How does an antibody grip a surface where charged and polar loop residues lie beside greasy helical side chains? Polar groups need partners to replace the water they lose, while nonpolar ones need a close fit. This site on 4a-hydroxytetrahydrobiopterin dehydratase, from a Porticoccaceae bacterium, poses both demands.

The target sequence: MNNILNKRVSHDKNDKILLHKSELKQYFSNLPDWQIRTIDKKNTLYKSYKLNSFSHAIQFAEKINVIANKNDHHPRLIINWGKLEIYWWSHDMGGINMNDVIMAHNTDTLFKSM

The starting antibody Fv: VH: EVQLQESGPSLVKPSQTLSLTCSVTGDSITDKLWSWIRKFPGNKLEYMGYILYFGLTRYHPSLKSRISITRDTSKNQYYLQLNSVTTEDTATYYCARGLFGYWGQGTSVTVSS VL: DIVLTQSPATLSVTPGDSVSLSCRASQSVGDSLHWYQQKSHESPRLLIKYASELESGIPSRFSGSGSGTDFTLSINSVETEDFGMYFCQQTYGDVITFGGGTKLEIK

In silico complex, binder last:
Amino acid sequence: MNNILNKRVSHDKNDKILLHKSELKQYFSNLPDWQIRTIDKKNTLYKSYKLNSFSHAIQFAEKINVIANKNDHHPRLIINWGKLEIYWWSHDMGGINMNDVIMAHNTDTLFKSM
Amino acid sequence: EVQLQESGPSLVKPSQTLSLTCSVTGDSITDKLWSWIRKFPGNKLEYMGYILYFGLTRYHPSLKSRISITRDTSKNQYYLQLNSVTTEDTATYYCARGLFGYWGQGTSVTVSS
Amino acid sequence: DIVLTQSPATLSVTPGDSVSLSCRASQSVGDSLHWYQQKSHESPRLLIKYASELESGIPSRFSGSGSGTDFTLSINSVETEDFGMYFCQQTYGDVITFGGGTKLEIK
């Protein structure tokens, strides 16, 4: 799964398919502690990160903002003191595709670089 | 410009394995979706399956037990393997970019003893 | 599998006529329905994507309409180069399927 490091998302609908849970299984060894959560009947990739303060959570969110803007693919963030929760899904598709897997992996990479 | 070219045998005997190559030029195959489609005598089309970047595949359920789509990114090629063919597998085989859109020129395959 | 039923099977027309080709899906496919033209000894050529979006380089006499289960390809003032086979394709389901085709032929 090193192949997903530094990958950019695709906005070509001709490359996008919604992934089933069984297909996502092959990527979960590279997505530790990520969960599938349903919001409004749509599957999303979810993770909660523990941070040391509200300021550290904001700093992490700022790094996420950079990669989200670069890829034109944006998550839901919930920021609390010492905690950042993140949801990745593709609104145009109504679920999880490979773009969301790529961004989840990139989010983990950013967290480790802190 | 992206170009797709099918290659492989034009005649395969029943019970053997059909193997086709799609050579892609003008773009890299690694970050895109690539398909195999066939057209039977009588103009019936069947979408056989595709391979996504990172190697994820989906296959038509009727072919699931005997089809394999693979790729070699170093050669910029992807492949169709169809095991245990019968005369009902006689068709023109196309490689294609994406779920829909641009198709290669096609290669005719006859399954006959 | 989502079955696409195209009608009529054959449509005989004179150049200059306007025609409509039907594709009906066995269940809703939203707008994930695409139209192709295939002439003898050629690969299929995409005409319309997502029910109504004209593909770049395709003449404006072609148009598509519909959503859900009922879709129409229209050719306004058929030209001699338009004769051939027409197929619909859905990409909504996990299993991608095609219609049986409509042959557009000269009367």
């Amino acid at each position: 799964m090193n192949n997903i490091l530094n990958k950019r998302v695709s906005h070509d609908k001709n490359d996008k398919i919604l992934l089933h849970k069984s297909e996502l299984k092959q990527y979960f060894s590279n997505l530790p502690d990520w969960q599938i959560r349903t919001i409004d009947k749509k599957n999303t990739l979810y993770k909660s990160y523990k941070l040391n303060s509200f300021s550290h959570a904001i700093q992490f969110a700022e790094k996420i903002n950079v990669i989200a803007n670069k890829n034109d693919h944006h998550p839901r963030l919930i920021i609390n003191w010492g905690k950042l929760e993140i949801y990745w899904w593709s609104h145009d598709m109504g679920g999880i595709n490979m773009n969301d897997v790529i961004m989840a992996h990139n989010t983990d990479t950013l967290f480790k670089s802190m | 410009e992206v170009q797709l070219q099918e290659s492989g045998p034009s005649l395969v005997k029943p019970s053997q394995t059909l193997s086709l190559t799609c050579s892609v030029t003008g773009d890299s195959i690694t970050d895109k979706l690539w398909s195999w489609i066939r057209k039977f005598p009588g103009n019936k089309l069947e979408y056989m399956g595709y391979i996504l970047y990172f190697g994820l595949t989906r296959y038509h359920p009727s072919l699931k037990s005997r089809i394999s789509i693979t790729r070699d990114t170093s050669k910029n090629q992807y492949y169709l393997q169809l095991n245990s063919v019968t005369t009902e597998d006689t068709a023109t085989y196309y490689c294609a970019r994406g779920l829909f859109g641009y198709w290669g020129q096609g290669t005719s395959v006859t399954v006959s003893s | 599998d989502i079955v696409l039923t195209q009608s009529p099977a054959t449509l005989s027309v004179t150049p200059g006529d306007s025609v409509s080709l039907s594709c009906r899906a066995s269940q809703s496919v939203g707008d994930s329905l695409h139209w192709y033209q295939q002439k003898s000894h050629e690969s299929p050529r995409l005409l319309i994507k997502y029910a109504s979006e004209l593909e770049s380089g395709i003449p404006s006499r072609f148009s598509g309409s519909g959503s859900g289960t009922d879709f129409t390809l229209s050719i306004n003032s058929v030209e001699t180069e338009d004769f051939g086979m027409y197929f619909c394709q859905q990409t909504y389901g996990d299993v991608i399927t095609f219609g049986g085709g409509t042959k557009l032929e000269i009367k």

The structures and binding effects described here may be plausible, but all are computed predictions, not measurements. Antibody residues are labelled VH or VL, and unlabelled residues belong to the target. Numbering is sequential along each chain. Each mutant is built on and compared with the current lead, initially the starting design.

Problem: What does VH R58Y do in CDR-H2?

Solution: It is predicted to weaken binding greatly. The arginine rests against I17, hydrogen-bonds to the L18 backbone and forms a salt bridge with E23. Tyrosine cannot supply that positive charge, a likely cause, although the mutant cannot be placed reliably on the target.

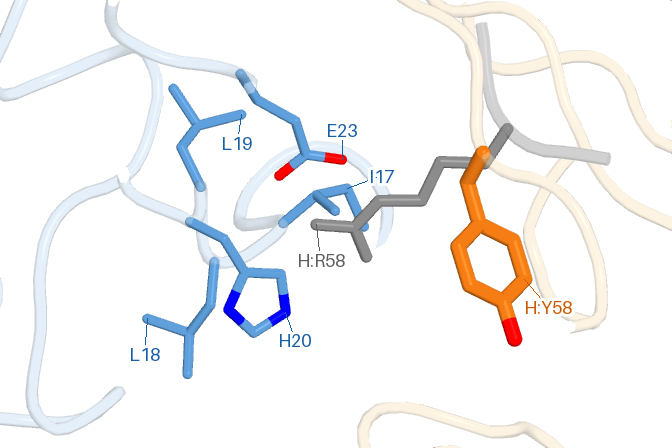
VH R58Y near I17, L18 and E23, with the old side chain gray, the new one orange and target residues blue. Each close-up shows one of several predicted models, with close polar atoms joined by dashes; the discussion ignores those that don't recur across predictions.

Problem: Does the hydroxyl added to CDR-H2 by VH F54Y matter?

Solution: Predicted binding is essentially unchanged. Phenylalanine lies in a largely nonpolar patch formed by N3, I4, K7, Y27, M98 and I102. Tyrosine keeps all but N3 and I102, apparently enough, and the starting design remains the current lead.

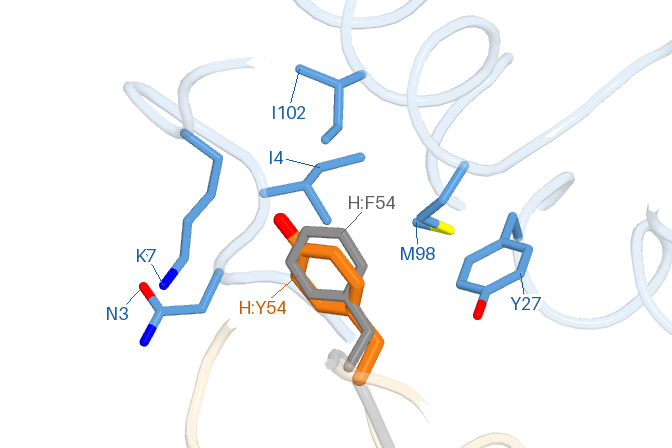
VH F54Y among I4, K7, Y27 and M98.

Problem: What if VH F54I replaces that ring with a branched chain?

Solution: The mutant ranks about the same and is not kept. Isoleucine reaches only Y27 and M98, but neighbouring VH Y53 now touches K7, which may compensate.

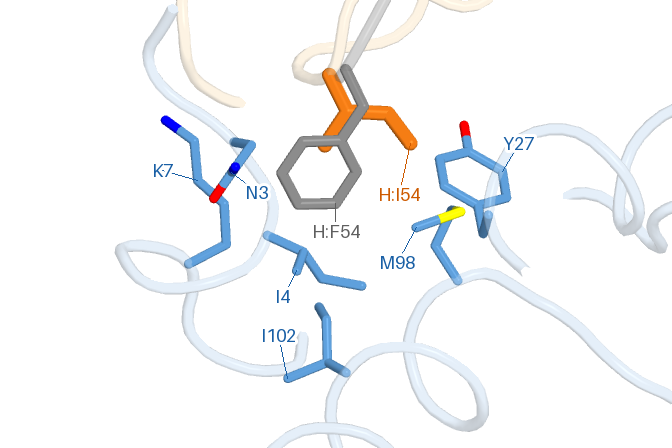
VH F54I with K7, Y27, M98 and I102.

Problem: How does CDR-H3 respond to VH F100K?

Solution: The modelled interface deteriorates sharply. Phenylalanine lies against N14 and hydrogen-bonds to it through the main chain. A positive charge may be unwelcome here, but there is no trustworthy model of the lysine to confirm this.

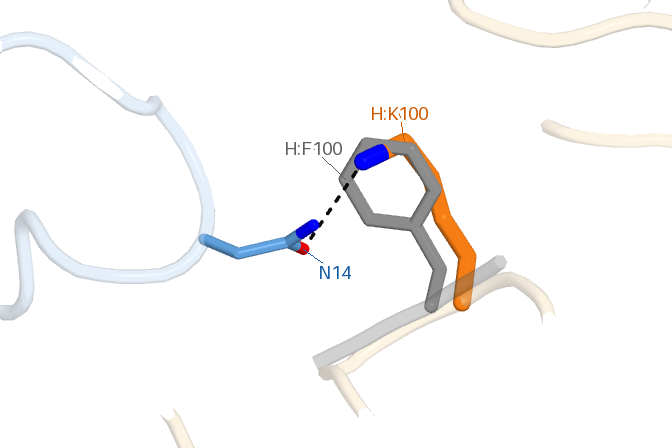
VH F100K beside N14.

Problem: And VH F100Y at the same position?

Solution: Predicted binding is improved, and this mutant becomes the current lead. Tyrosine makes the same packing contact and backbone hydrogen bond with N14, so the contacts do not explain the gain.

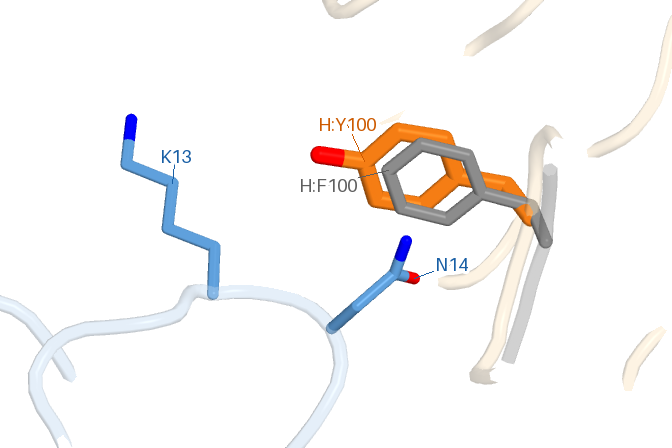
VH F100Y with K13 and N14.

Problem: What comes of VH F54I+R97K together with VL D94T?

Solution: The combination scores below the current lead. VH I54 loses touch with I4 and K7, VH K97 lacks the arginine's salt bridges from CDR-H3 to D12 and D15, and VL T94 in CDR-L3 trades a hydrogen bond to H20 for packing. The VH L33 backbone also lets go of D15. Lost polar pairing is a plausible cause, but no single mutation can be blamed.

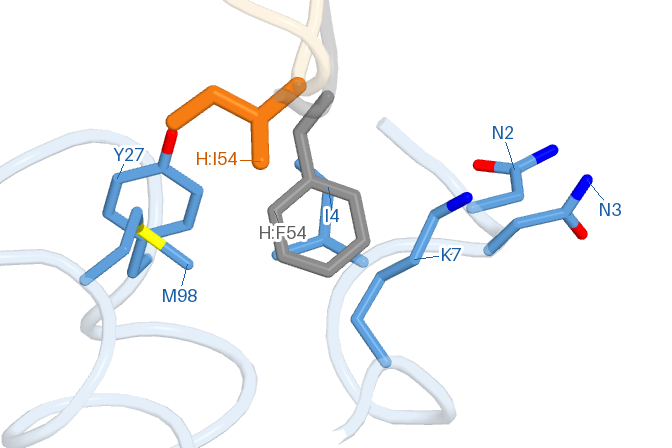
The VH F54I part of this mutant, with I4, K7, Y27 and M98.

Problem: How does histidine fare in VH R58H?

Solution: It ranks far worse, with no dependable bound arrangement. Being shorter than arginine and mostly neutral, histidine probably cannot engage both the L18 backbone and E23.

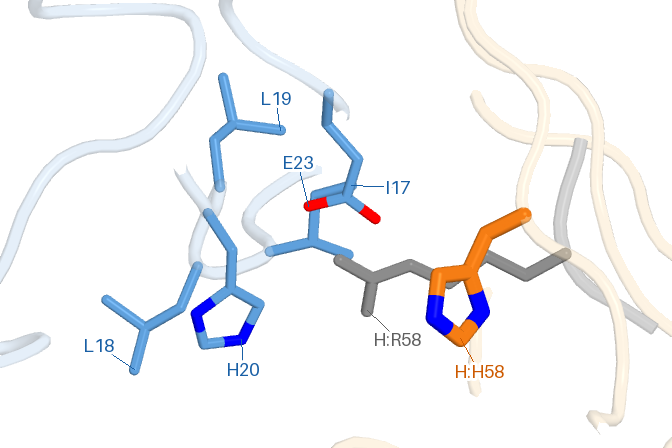
VH R58H near I17, L18 and E23.

Problem: What is the effect of VH Y50H+L52I+Y100V?

Solution: Predicted binding is about unchanged, so the current lead stays. In CDR-H2, VH H50 only grazes I17, where tyrosine sits against it, while VH I52 keeps I17 and adds D15. VH V100 retains the backbone hydrogen bond to N14 without the packing, and VH L99 loses I17. A ring at VH 100 thus seems dispensable, at least in this company.

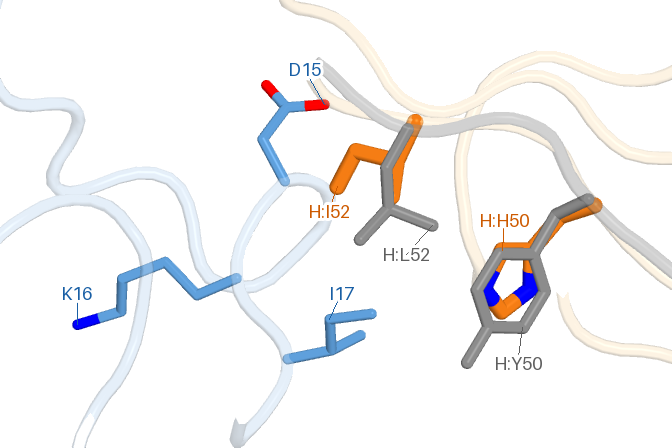
VH Y50H+L52I beside D15, K16 and I17.

Problem: What does leucine do in VH F54L?

Solution: It is predicted to strengthen binding and is carried forward. Leucine keeps the contacts with I4, K7, Y27 and M98, and its backbone gains a hydrogen bond to Y27. VH L52 and VH L56 now meet M98 too. Since isoleucine brings no gain in an earlier background, shape probably matters beyond greasiness alone.

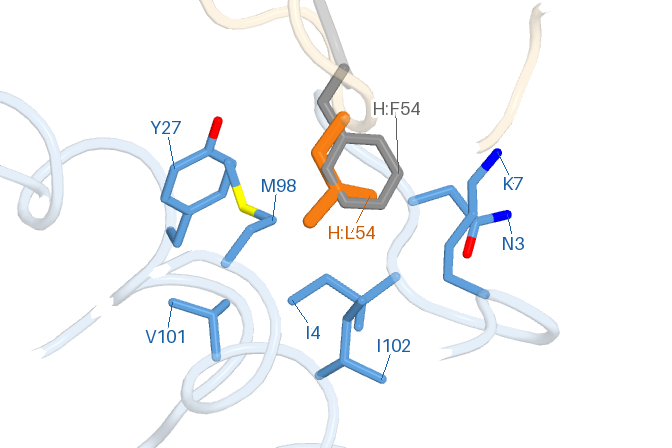
VH F54L among I4, K7, Y27 and M98.

Problem: How does VH Y53K+R97V+G98Y compare?

Solution: It scores far below the current lead, and its placement is uncertain. The mutations remove a tyrosine that touches M98 and I102 and hydrogen-bonds to N99, an arginine paired with D12 and D15, and a glycine that just brushes N14. Lost charge pairing or crowding in CDR-H3 could be responsible, but the effects cannot be separated.

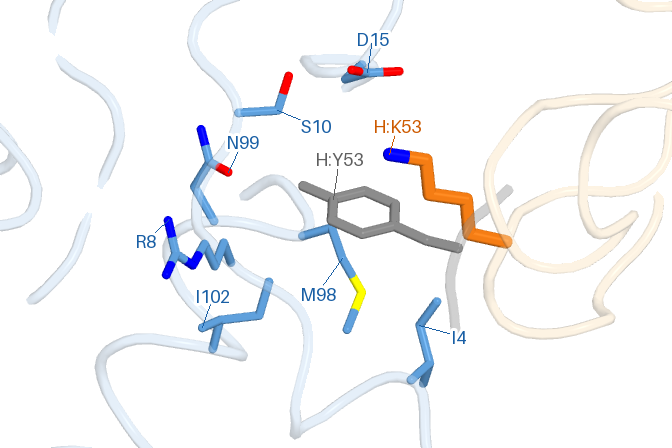
The VH Y53K part of this mutant, with R8, M98, N99 and I102.

Problem: What follows from a small nonpolar side chain, as in VH R58V?

Solution: Predicted binding is greatly reduced, and no convincing complex emerges. Like tyrosine and histidine, valine lacks arginine's combination of reach and charge, which suggests that the link to L18 and E23 is an anchor.

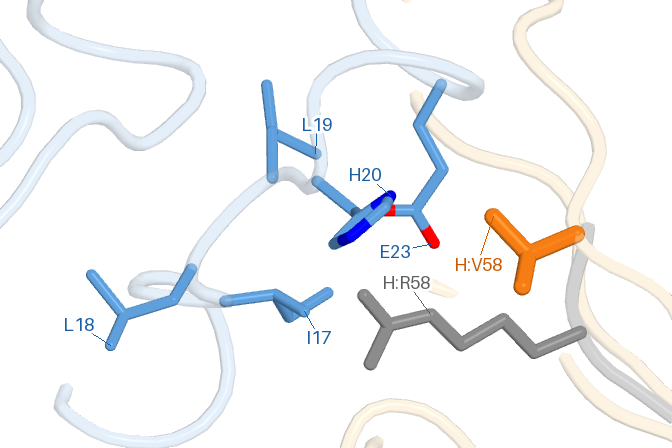
VH R58V near I17, L18 and E23.

Problem: What happens when VH K32R+L52H+Y53K alters CDR-H1 and CDR-H2 together?

Solution: The modelled interface improves, giving a new current lead. Whereas VH K32 hardly reaches D15, arginine forms salt bridges with D12 and D15, and VH R97 gives them up. VH H52 keeps I17 and M98 and hydrogen-bonds to the D15 backbone. VH K53 exchanges the contacts with M98, N99 and I102 for a hydrogen bond to the R8 backbone. These donors appear to suit the loop's acids and carbonyls, though the credit belongs to the set.

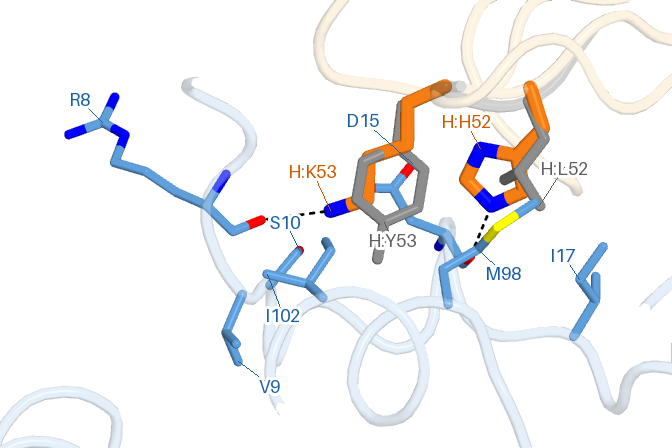
VH L52H+Y53K with R8, D15, I17 and M98.

Problem: What does a neutral amide do in VH R32N?

Solution: The mutant ranks worse. Asparagine still touches D15 but forms neither salt bridge, and VH K53 leaves the R8 backbone to pair with D15. This supports a contribution from the arginine itself.

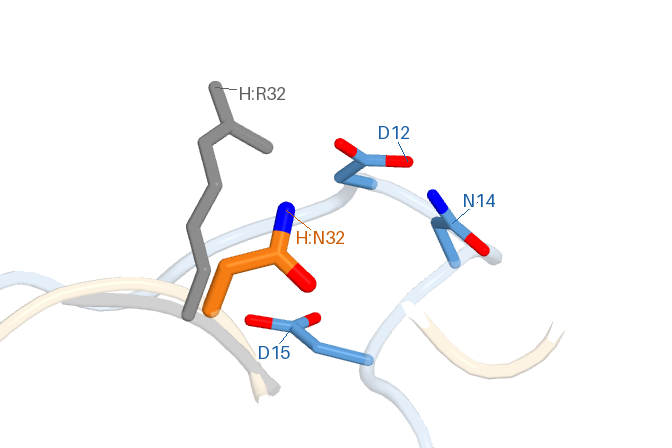
VH R32N with D12, N14 and D15.

Problem: How does the same amide fare in VH Y100N?

Solution: Predicted binding is reduced. Asparagine keeps the backbone hydrogen bond to N14 and adds one from its side chain, but the packing disappears, as does a VH L99 backbone bond to N14. The new hydrogen bond apparently does not repay those losses.

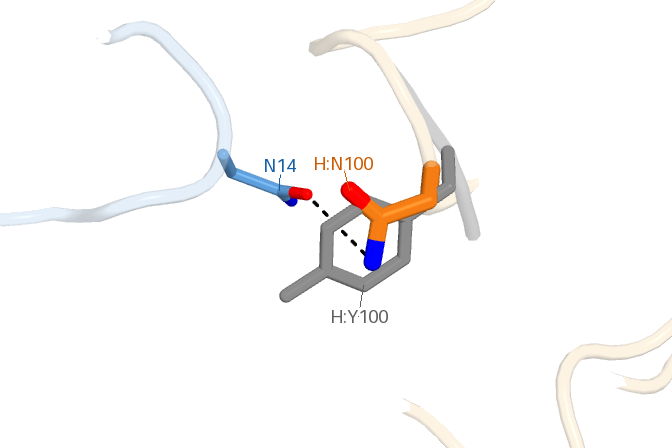
VH Y100N beside N14.

Problem: What does VL Y50Q change in CDR-L2?

Solution: The mutant scores about level with the current lead and is not adopted. Glutamine lies against K13 as tyrosine does, so this contact seems not to need a ring.

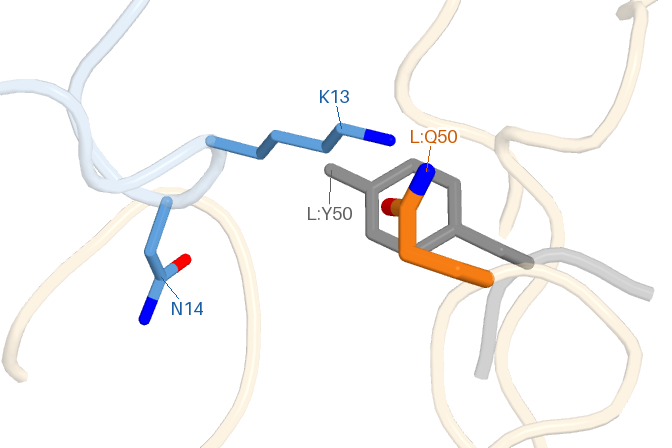
VL Y50Q with K13 and N14.

Problem: What if VH L54F restores the original phenylalanine?

Solution: The reversal is predicted to weaken binding. The ring keeps Y27 and M98 and reaches I102, but gives up I4, K7, V101 and the backbone hydrogen bond to Y27. Leucine again appears to seat the loop better.

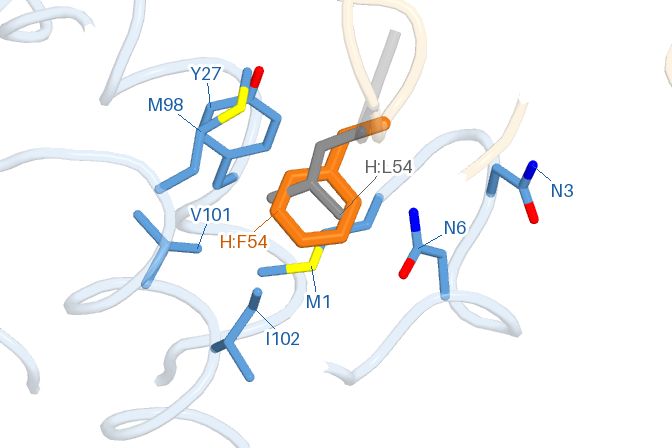
VH L54F with Y27, M98, V101 and I102.

Problem: How does CDR-H3 take to VH Y100P?

Solution: The modelled interface deteriorates severely. Proline has no backbone NH to donate and makes no lasting contact with the target, so the hold of this position on N14 is gone. VH R32 also loses its salt bridges to D12 and D15, suggesting that the disturbance spreads beyond CDR-H3.

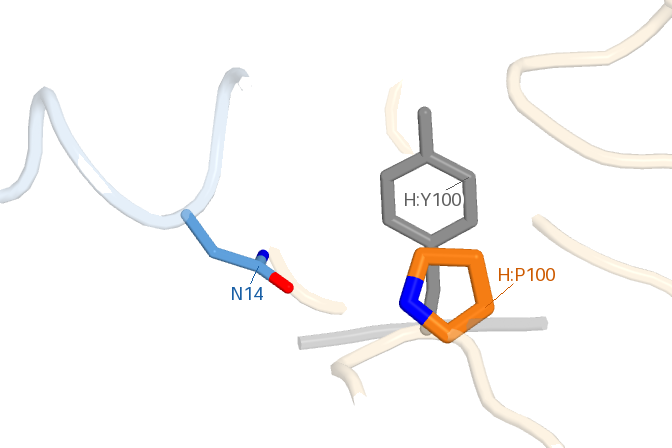
VH Y100P beside N14.

The best design overall carries VH K32R+L52H+Y53K+F54L+F100Y, with VL unchanged. It ranks far better than the start, and its predicted interface is moderately confident.

Its sequence: VH: EVQLQESGPSLVKPSQTLSLTCSVTGDSITDRLWSWIRKFPGNKLEYMGYIHKLGLTRYHPSLKSRISITRDTSKNQYYLQLNSVTTEDTATYYCARGLYGYWGQGTSVTVSS VL: DIVLTQSPATLSVTPGDSVSLSCRASQSVGDSLHWYQQKSHESPRLLIKYASELESGIPSRFSGSGSGTDFTLSINSVETEDFGMYFCQQTYGDVITFGGGTKLEIK

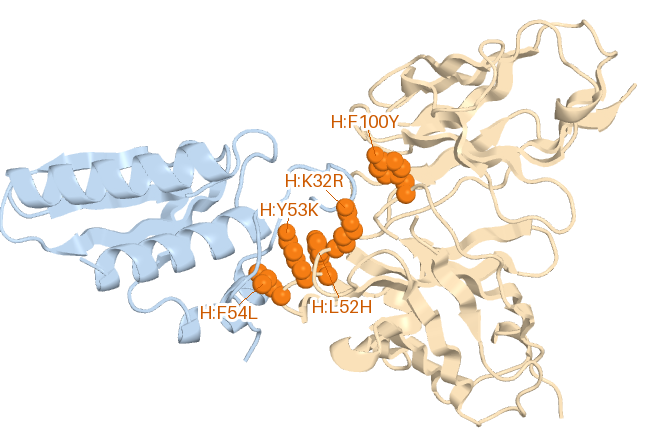
The final complex, with the target pale blue, the antibody pale orange and side chains that differ from the start as orange spheres.

What, then, does this target want from a binder? The predictions favor arginines facing its acids: VH R58 at E23 and the L18 backbone, and VH R32 at D12 and D15. They favor leucine at VH 54 for the patch around Y27 and M98, and tyrosine at VH 100 against N14, which the backbones of VH 99 and VH 100 also hold. VH H52 and VH K53 offer hydrogen bonds to the target's loop backbone, though they are supported only as a set with VH R32. VL plays a smaller part, touching K13 and H20, and VL 50 accepts glutamine.

The predictions argue against replacing either of those arginines, returning to phenylalanine at VH 54, or putting lysine, asparagine or proline at VH 100.